Side-chain substitutions in a minibinder against a DUF5619 protein

The target was a DUF5619 domain-containing protein from Desulfosarcina: MAKAPLKYQLINPLKIKSEQSDLDFTAARSMAEEKVKSLCPDPKLVSWYDATTGESHPKAECAGSGKPGWLNYAESCRCDTTVDINDEQYVFIYLTQP

The starting design was a 94-residue helical minibinder: SNLSRKERVELLRRLVIEEAKARNIEGIASGLIGLFKEQDPAEGADAVYETLKEVRKIVPDPEFIDRLFAKIRELASEEYKPAMDFIIGAFLAN

A model of the two together, with the target as the first chain:
């Protein structure tokens, strides 16, 4: 079953392509954390989206914004780095600067 | 030190609920900020939002809720203000 891709203008994306079949959220999160920690000592995970389940955090949204809450929140918090795994299959957005 | 993060989060959530029953605005606000800080910001935002829904069930007075929001903004350090403003804005939109 194909999911419609989310084509948002992501914040400074670092793209990863994993060939692991059935990549789950826990593994994707670990992969993202490993990548971003190679660039910065203490990244803070601000938001994420999992296209395989449709789940995201935060789930909260402000009406009328035209953006999903996970992207709007990350922008509001002035995030600076995104790890994009498998073309928006998993999206993890970080703040790496204090 | 022998409690998991998940257990600490649940205890904080319960403490906020008790502060709401006591109508202790400062206790609710500081507890919500603490609940946010115990988690990654992604999970923290949802936890605060959901706990605010429970607080509103306990004290449905809109003036109380407005004073609570003011207190949250007062007590949150500059680092956390953008997250608190997002959460409050999302809560008010619903």
């Amino acid at each position: 079953m194909a999911k419609a891709p989310l084509k948002y203008q992501l914040i400074n994306p670092l793209k990863i392509k994993s060939e692991q079949s059935d990549l789950d959220f826990t593994a994707a999160r670990s992969m993202a954390e490993e990548k971003v920690k190679s660039l910065c000592p203490d990244p803070k995970l601000v938001s994420w989206y999992d296209a395989t389940t449709g789940e995201s955090h935060p789930k909260a949204e402000c009406a009328g914004s035209g953006k999903p809450g996970w992207l709007n929140y990350a922008e509001s918090c002035r995030c600076d780095t995104t790890v994009d795994i498998n073309d928006e299959q998993y999206v993890f957005i970080y703040l790496t600067q204090p | 030190s022998n409690l998991s993060r998940k257990e600490r989060v649940e205890l904080l959530r319960r403490l906020v609920i008790e502060e709401a029953k006591a109508r202790n605005i400062e206790g609710i606000a500081s507890g919500l900020i603490g609940l946010f800080k115990e988690q990654d910001p992604a999970e923290g935002a949802d936890a605060v939002y959901e706990t605010l829904k429970e607080v509103r069930k306990i004290v449905p007075d809109p003036e109380f809720i407005d004073r609570l929001f003011a207190k949250i903004r007062e007590l949150a350090s500059e680092e956390y203000k953008p997250a608190m403003d997002f959460i409050i804005g999302a809560f008010l939109a619903n």

The site on the target comprised strand residues K44 to W48, S56 and H57, the loop from P58 to A63, and helical residues R29, G69, N72, Y73, S76 and C77. The binder met it mainly with helices 3 and 5. All structures and changes in binding described here were computed, and none was checked by experiment. Each candidate was compared with the best design up to that point, called the parent sequence.

1. The substitution A83P, in binder helix 5, had a neutral predicted effect. Alanine had rested against target Y73, and proline kept that contact while also reaching C77. Elsewhere, binder A90 settled against target A60. These added contacts brought no evident benefit, and the parent sequence was retained.

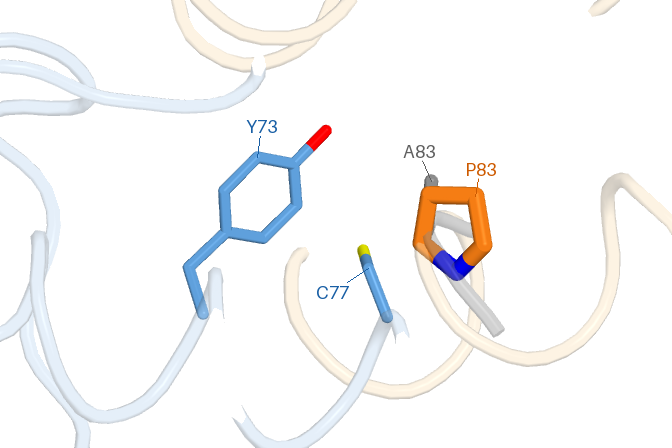
A83P is shown with target Y73 and C77; in the close-ups the old side chain is gray, the new one orange and target residues blue. Here and below, any dashes link polar atoms that lie close in one sampled model; the text counts only contacts that most of the models share.

2. F86R, also in helix 5, made the candidate much less likely to bind, by the model. Phenylalanine had lain against target A60, N72 and Y73, whereas the arginine complex could not be positioned reliably. A flexible, charged side chain was probably a poor replacement for a flat, nonpolar ring on this surface. The candidate was discarded.

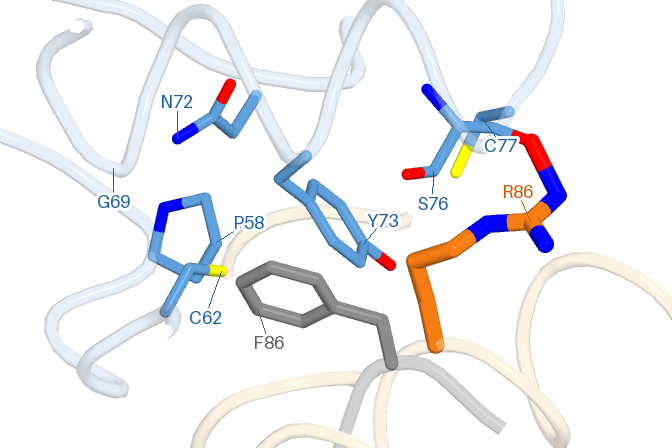
F86R is shown with target residues including G69, N72 and Y73.

3. A42G, in helix 3, was level with the parent sequence by the score and was not kept. Glycine preserved the backbone hydrogen bond to target V46 but lost alanine's contact with H57. Binder E43 now touched target H57, and binder E79 formed a salt bridge with target K44. Meanwhile binder A45 left target P58, and binder D46 lost its hydrogen bond to target H57. The gains and losses may have cancelled.

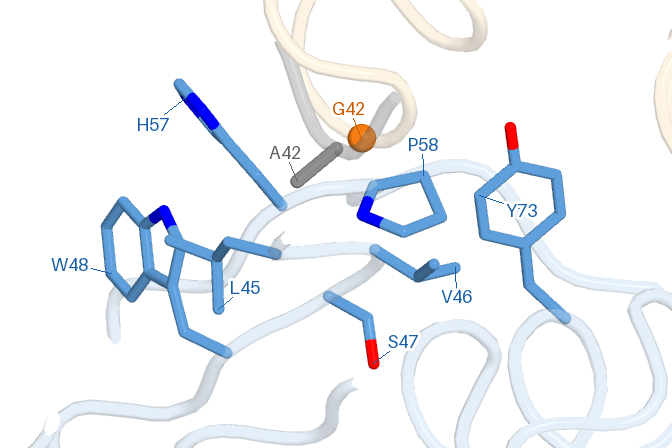
A42G is shown with target L45 to W48, H57, P58 and Y73.

4. For F36N, in helix 2, the predicted effect was negative, and the substitution was dropped. Phenylalanine had only grazed target Y73, yet with asparagine the binding arrangement became uncertain. So slight a contact hardly explains the result; the ring may instead have supported the binder's own fold.

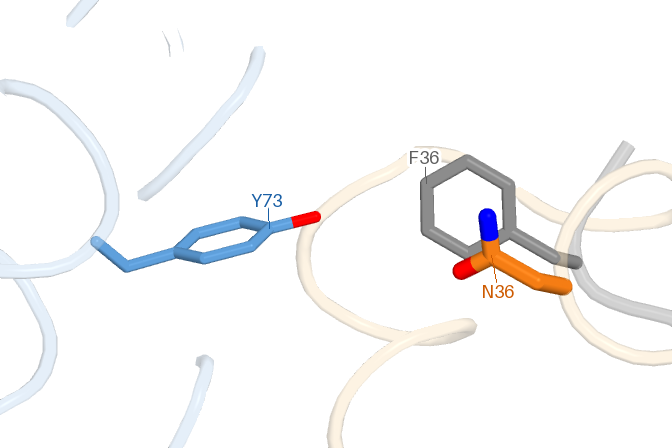
F36N is shown with target Y73.

5. The A45V candidate was inferior by the score and was set aside. This helix 3 alanine had fitted against target P58 and Y73, and the model found no dependable placement with valine. The branched side chain may have been too bulky for the space beside those two rings.

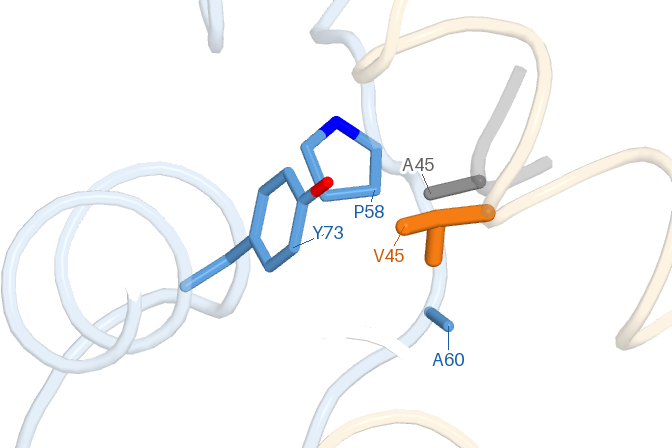
A45V is shown with target P58, A60 and Y73.

6. F86M had a strongly negative predicted effect and was rejected. Phenylalanine's packing against target A60, N72 and Y73 gave way to a poorly defined complex. Because methionine is also large and nonpolar, hydrophobicity alone seemed insufficient here.

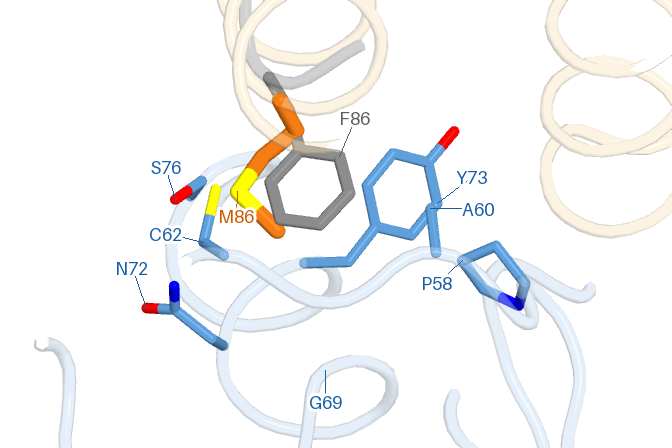
F86M is shown with target residues including A60, N72 and Y73.

7. With F86T, the candidate was far inferior by the score, so phenylalanine stayed. Again no reliable arrangement emerged. Threonine is short, branched and partly polar, and presumably could not span the surface from target A60 to Y73.

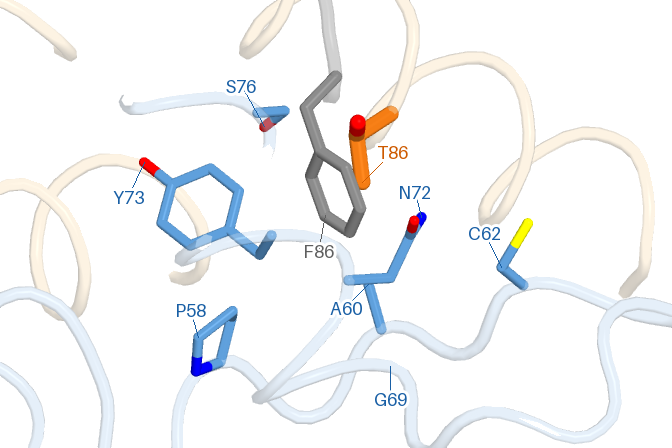
F86T is shown with target residues including A60, G69 and Y73.

8. A42P was more likely to bind, by the model, and became the parent sequence. Alanine had touched target H57 and made a backbone hydrogen bond to V46. Proline, which has no backbone NH to donate, gave up that bond but packed against target L45, V46, S47, W48 and H57. Its compact ring probably suited this strand surface, and proline is usually well tolerated near the start of a helix. The salt bridge from binder E79 to target K44 also appeared, although it had accompanied A42G without any net gain.

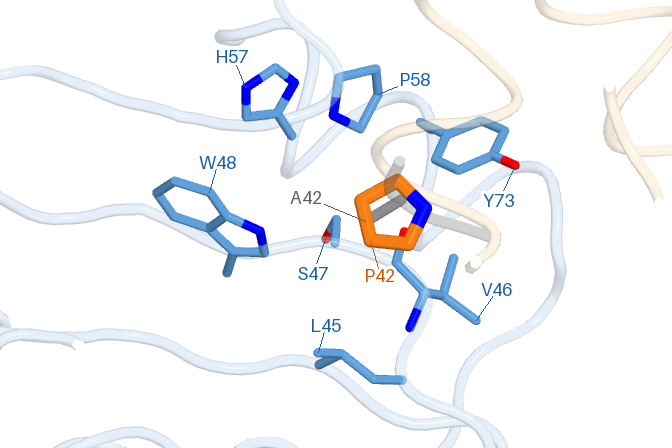
A42P is shown with target residues including L45 to W48 and H57.

9. Shortening an acidic side chain in helix 5 with E79D left the score essentially unchanged, and glutamate was retained. The salt bridge to target K44 disappeared, and aspartate made no consistent contact in its place. The ion pair therefore seemed to contribute little, as is common for those exposed to water.

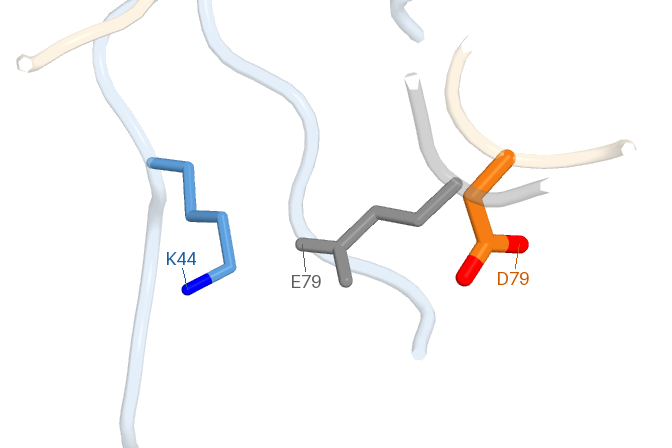
E79D is shown with target K44.

10. The predicted effect of P42R was strongly negative, and proline remained. The close fit against target L45 to W48 and H57 was replaced by an uncertain binding arrangement. Arginine was probably too long and too highly charged for a position so near the target strand.

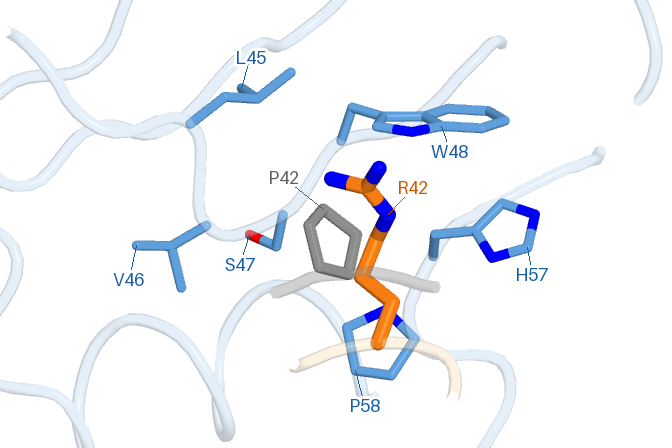
P42R is shown with target L45 to W48, H57 and P58.

11. A93S, near the end of helix 5, was far superior by the score and became the parent sequence. Alanine had touched only target C62. Serine kept that contact, reached A63 and formed a hydrogen bond to the A63 backbone. Loops often leave backbone groups available for bonding, and a small hydroxyl side chain probably secured this end of the helix without crowding it.

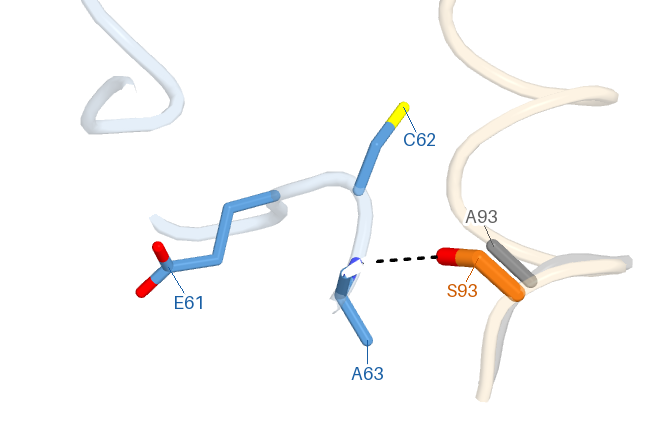
A93S is shown with target E61, C62 and A63.

12. The reversion P42A, made with S93 in place, was much less likely to bind, by the model, and was discarded. Alanine recovered the backbone hydrogen bond to target V46 and still touched H57, while binder M41's precursor, P41, regained contact with target V46. However, proline's broad packing along L45 to W48 was lost, which suggested that it was worth more than the hydrogen bond.

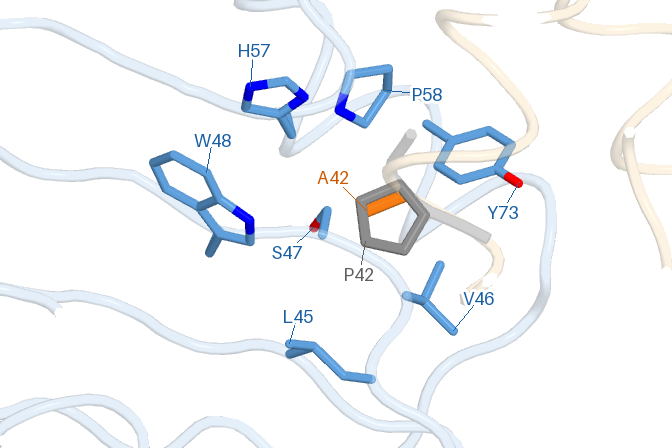
P42A is shown with target residues including L45 to W48 and H57.

13. A90S, roughly a helical turn before binder S93, had a negative predicted effect and was not kept. Alanine had only brushed target A60, E61 and C62. Serine added a hydrogen bond to the E61 backbone, but binder S93 lost its packing against target C62 and A63. The new bond apparently came at the expense of a better fit nearby.

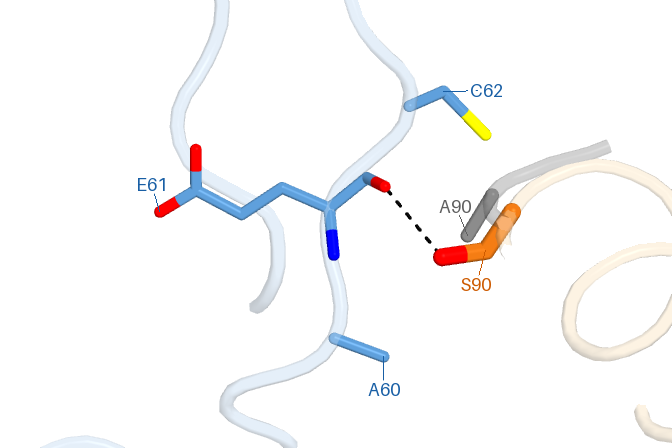
A90S is shown with target A60, E61 and C62.

14. A90V was inferior by the score, so alanine stayed. Valine pressed more fully against target A60 and E61, and binder N94 gained a hydrogen bond to the target A63 backbone. However, binder F86 left target A60, and binder S93 lost both its packing and its hydrogen bond at A63. Both larger residues at position 90 thus seemed to disturb the way helix 5 sat against the loop.

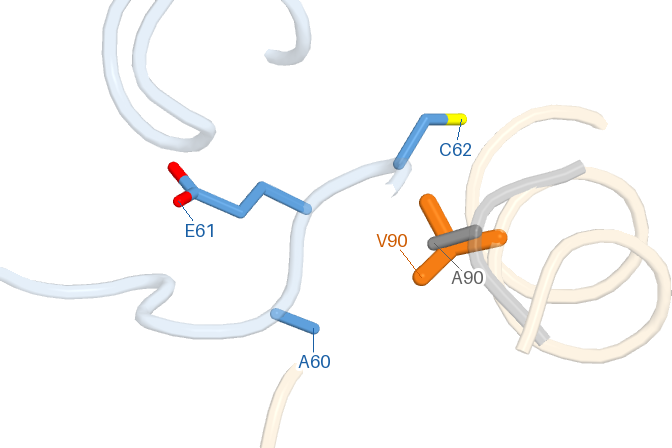
A90V is shown with target A60, E61 and C62.

15. F86I made the candidate far less likely to bind, by the model, and was rejected. In this parent sequence phenylalanine covered target A60, G69, N72 and Y73, whereas isoleucine gave no trustworthy complex. Like methionine, it offered nonpolar bulk without a flat ring, which pointed to a requirement for shape.

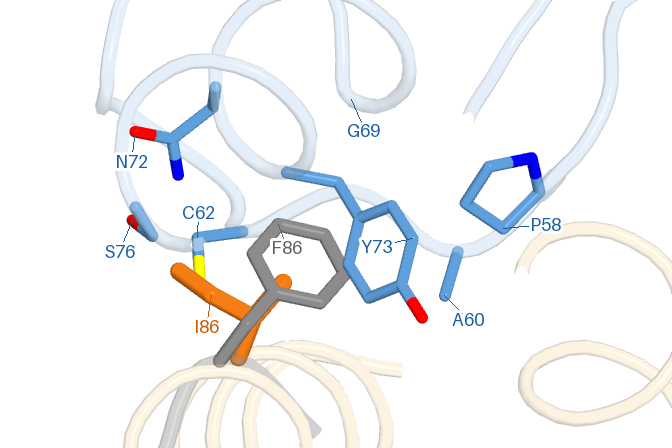
F86I is shown with target residues including A60, G69, N72 and Y73.

16. For F86H the predicted effect was negative, and phenylalanine was retained. Histidine held on to target N72 and Y73 and both touched and hydrogen-bonded to S76, but it lost A60 and G69. Binder D46 gained packing against target H57, and binder A90 against target A60, while binder P41 lost its backbone hydrogen bond to target Y73. The penalty was milder than for the other replacements here, suggesting that a smaller, more polar aromatic ring could do part of phenylalanine's job.

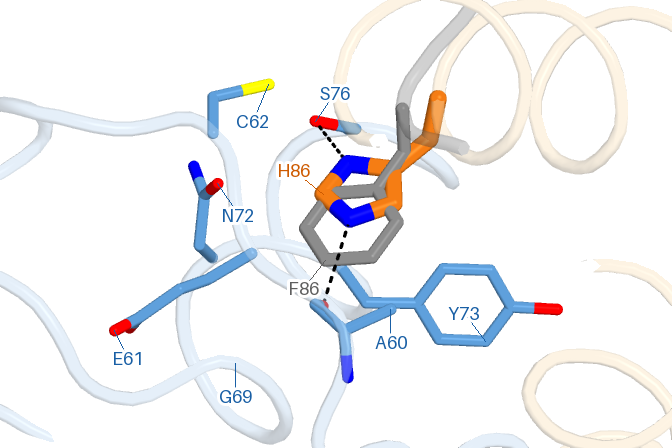
F86H is shown with target residues including A60, G69, N72, Y73 and S76.

17. P41M, at the start of helix 3, was superior by the score and was carried forward. Proline had packed against target K44. Methionine packed against target V46 instead and kept the backbone hydrogen bond to Y73. Its flexible, nonpolar side chain may have matched valine better, although the starting design's proline had also touched V46, so that contact alone does not explain the gain.

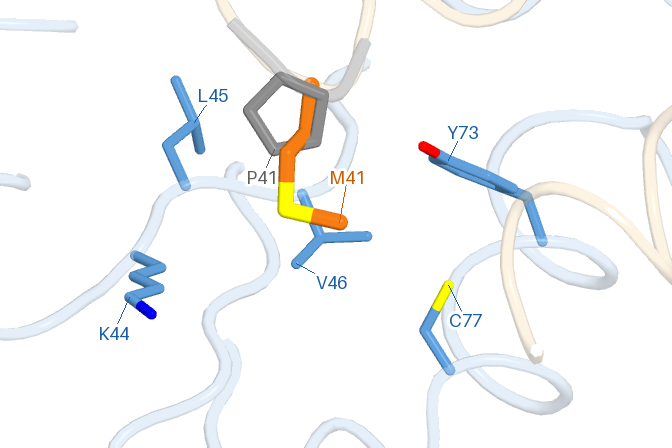
P41M is shown with target K44, L45, V46, Y73 and C77.

The best design carried P41M, A42P and A93S. It was far more likely to bind than the starting design, by the model, and its interface was predicted with confidence.

Its sequence was: SNLSRKERVELLRRLVIEEAKARNIEGIASGLIGLFKEQDMPEGADAVYETLKEVRKIVPDPEFIDRLFAKIRELASEEYKPAMDFIIGAFLSN

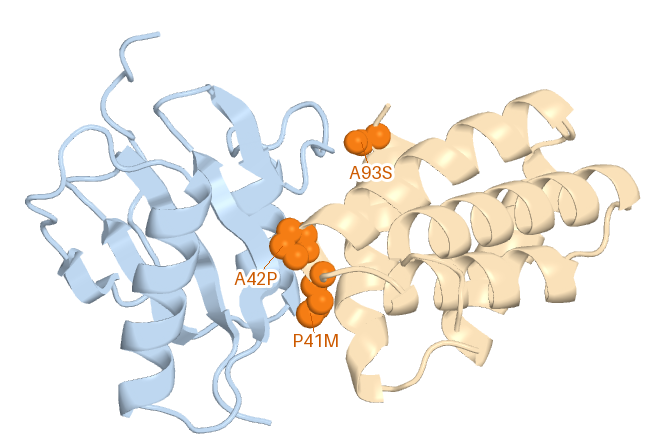
The final complex is shown with the target pale blue, the binder pale orange and side chains that differ from the start as orange spheres.

The predictions favored a binder that held three parts of this target. The strand from L45 to W48, together with H57, was best met by a compact proline at binder position 42, with methionine at 41 against target V46. The target helix around G69, N72 and Y73 called for the aromatic ring of binder F86. The target loop at C62 and A63 suited a small hydrogen-bonding side chain, serine, at binder position 93. Binder D46 also bonded to target H57 and the K59 and A60 backbone, and binder D40 paired with target R29, but neither was varied, so their importance remained untested.

The predictions also favored keeping alanine at binder positions 45 and 90 and phenylalanine at 36. They argued against arginine at 42, any of the tested replacements at 86, and new contacts that displaced binder S93 from the target loop. The salt bridge to target K44 appeared dispensable.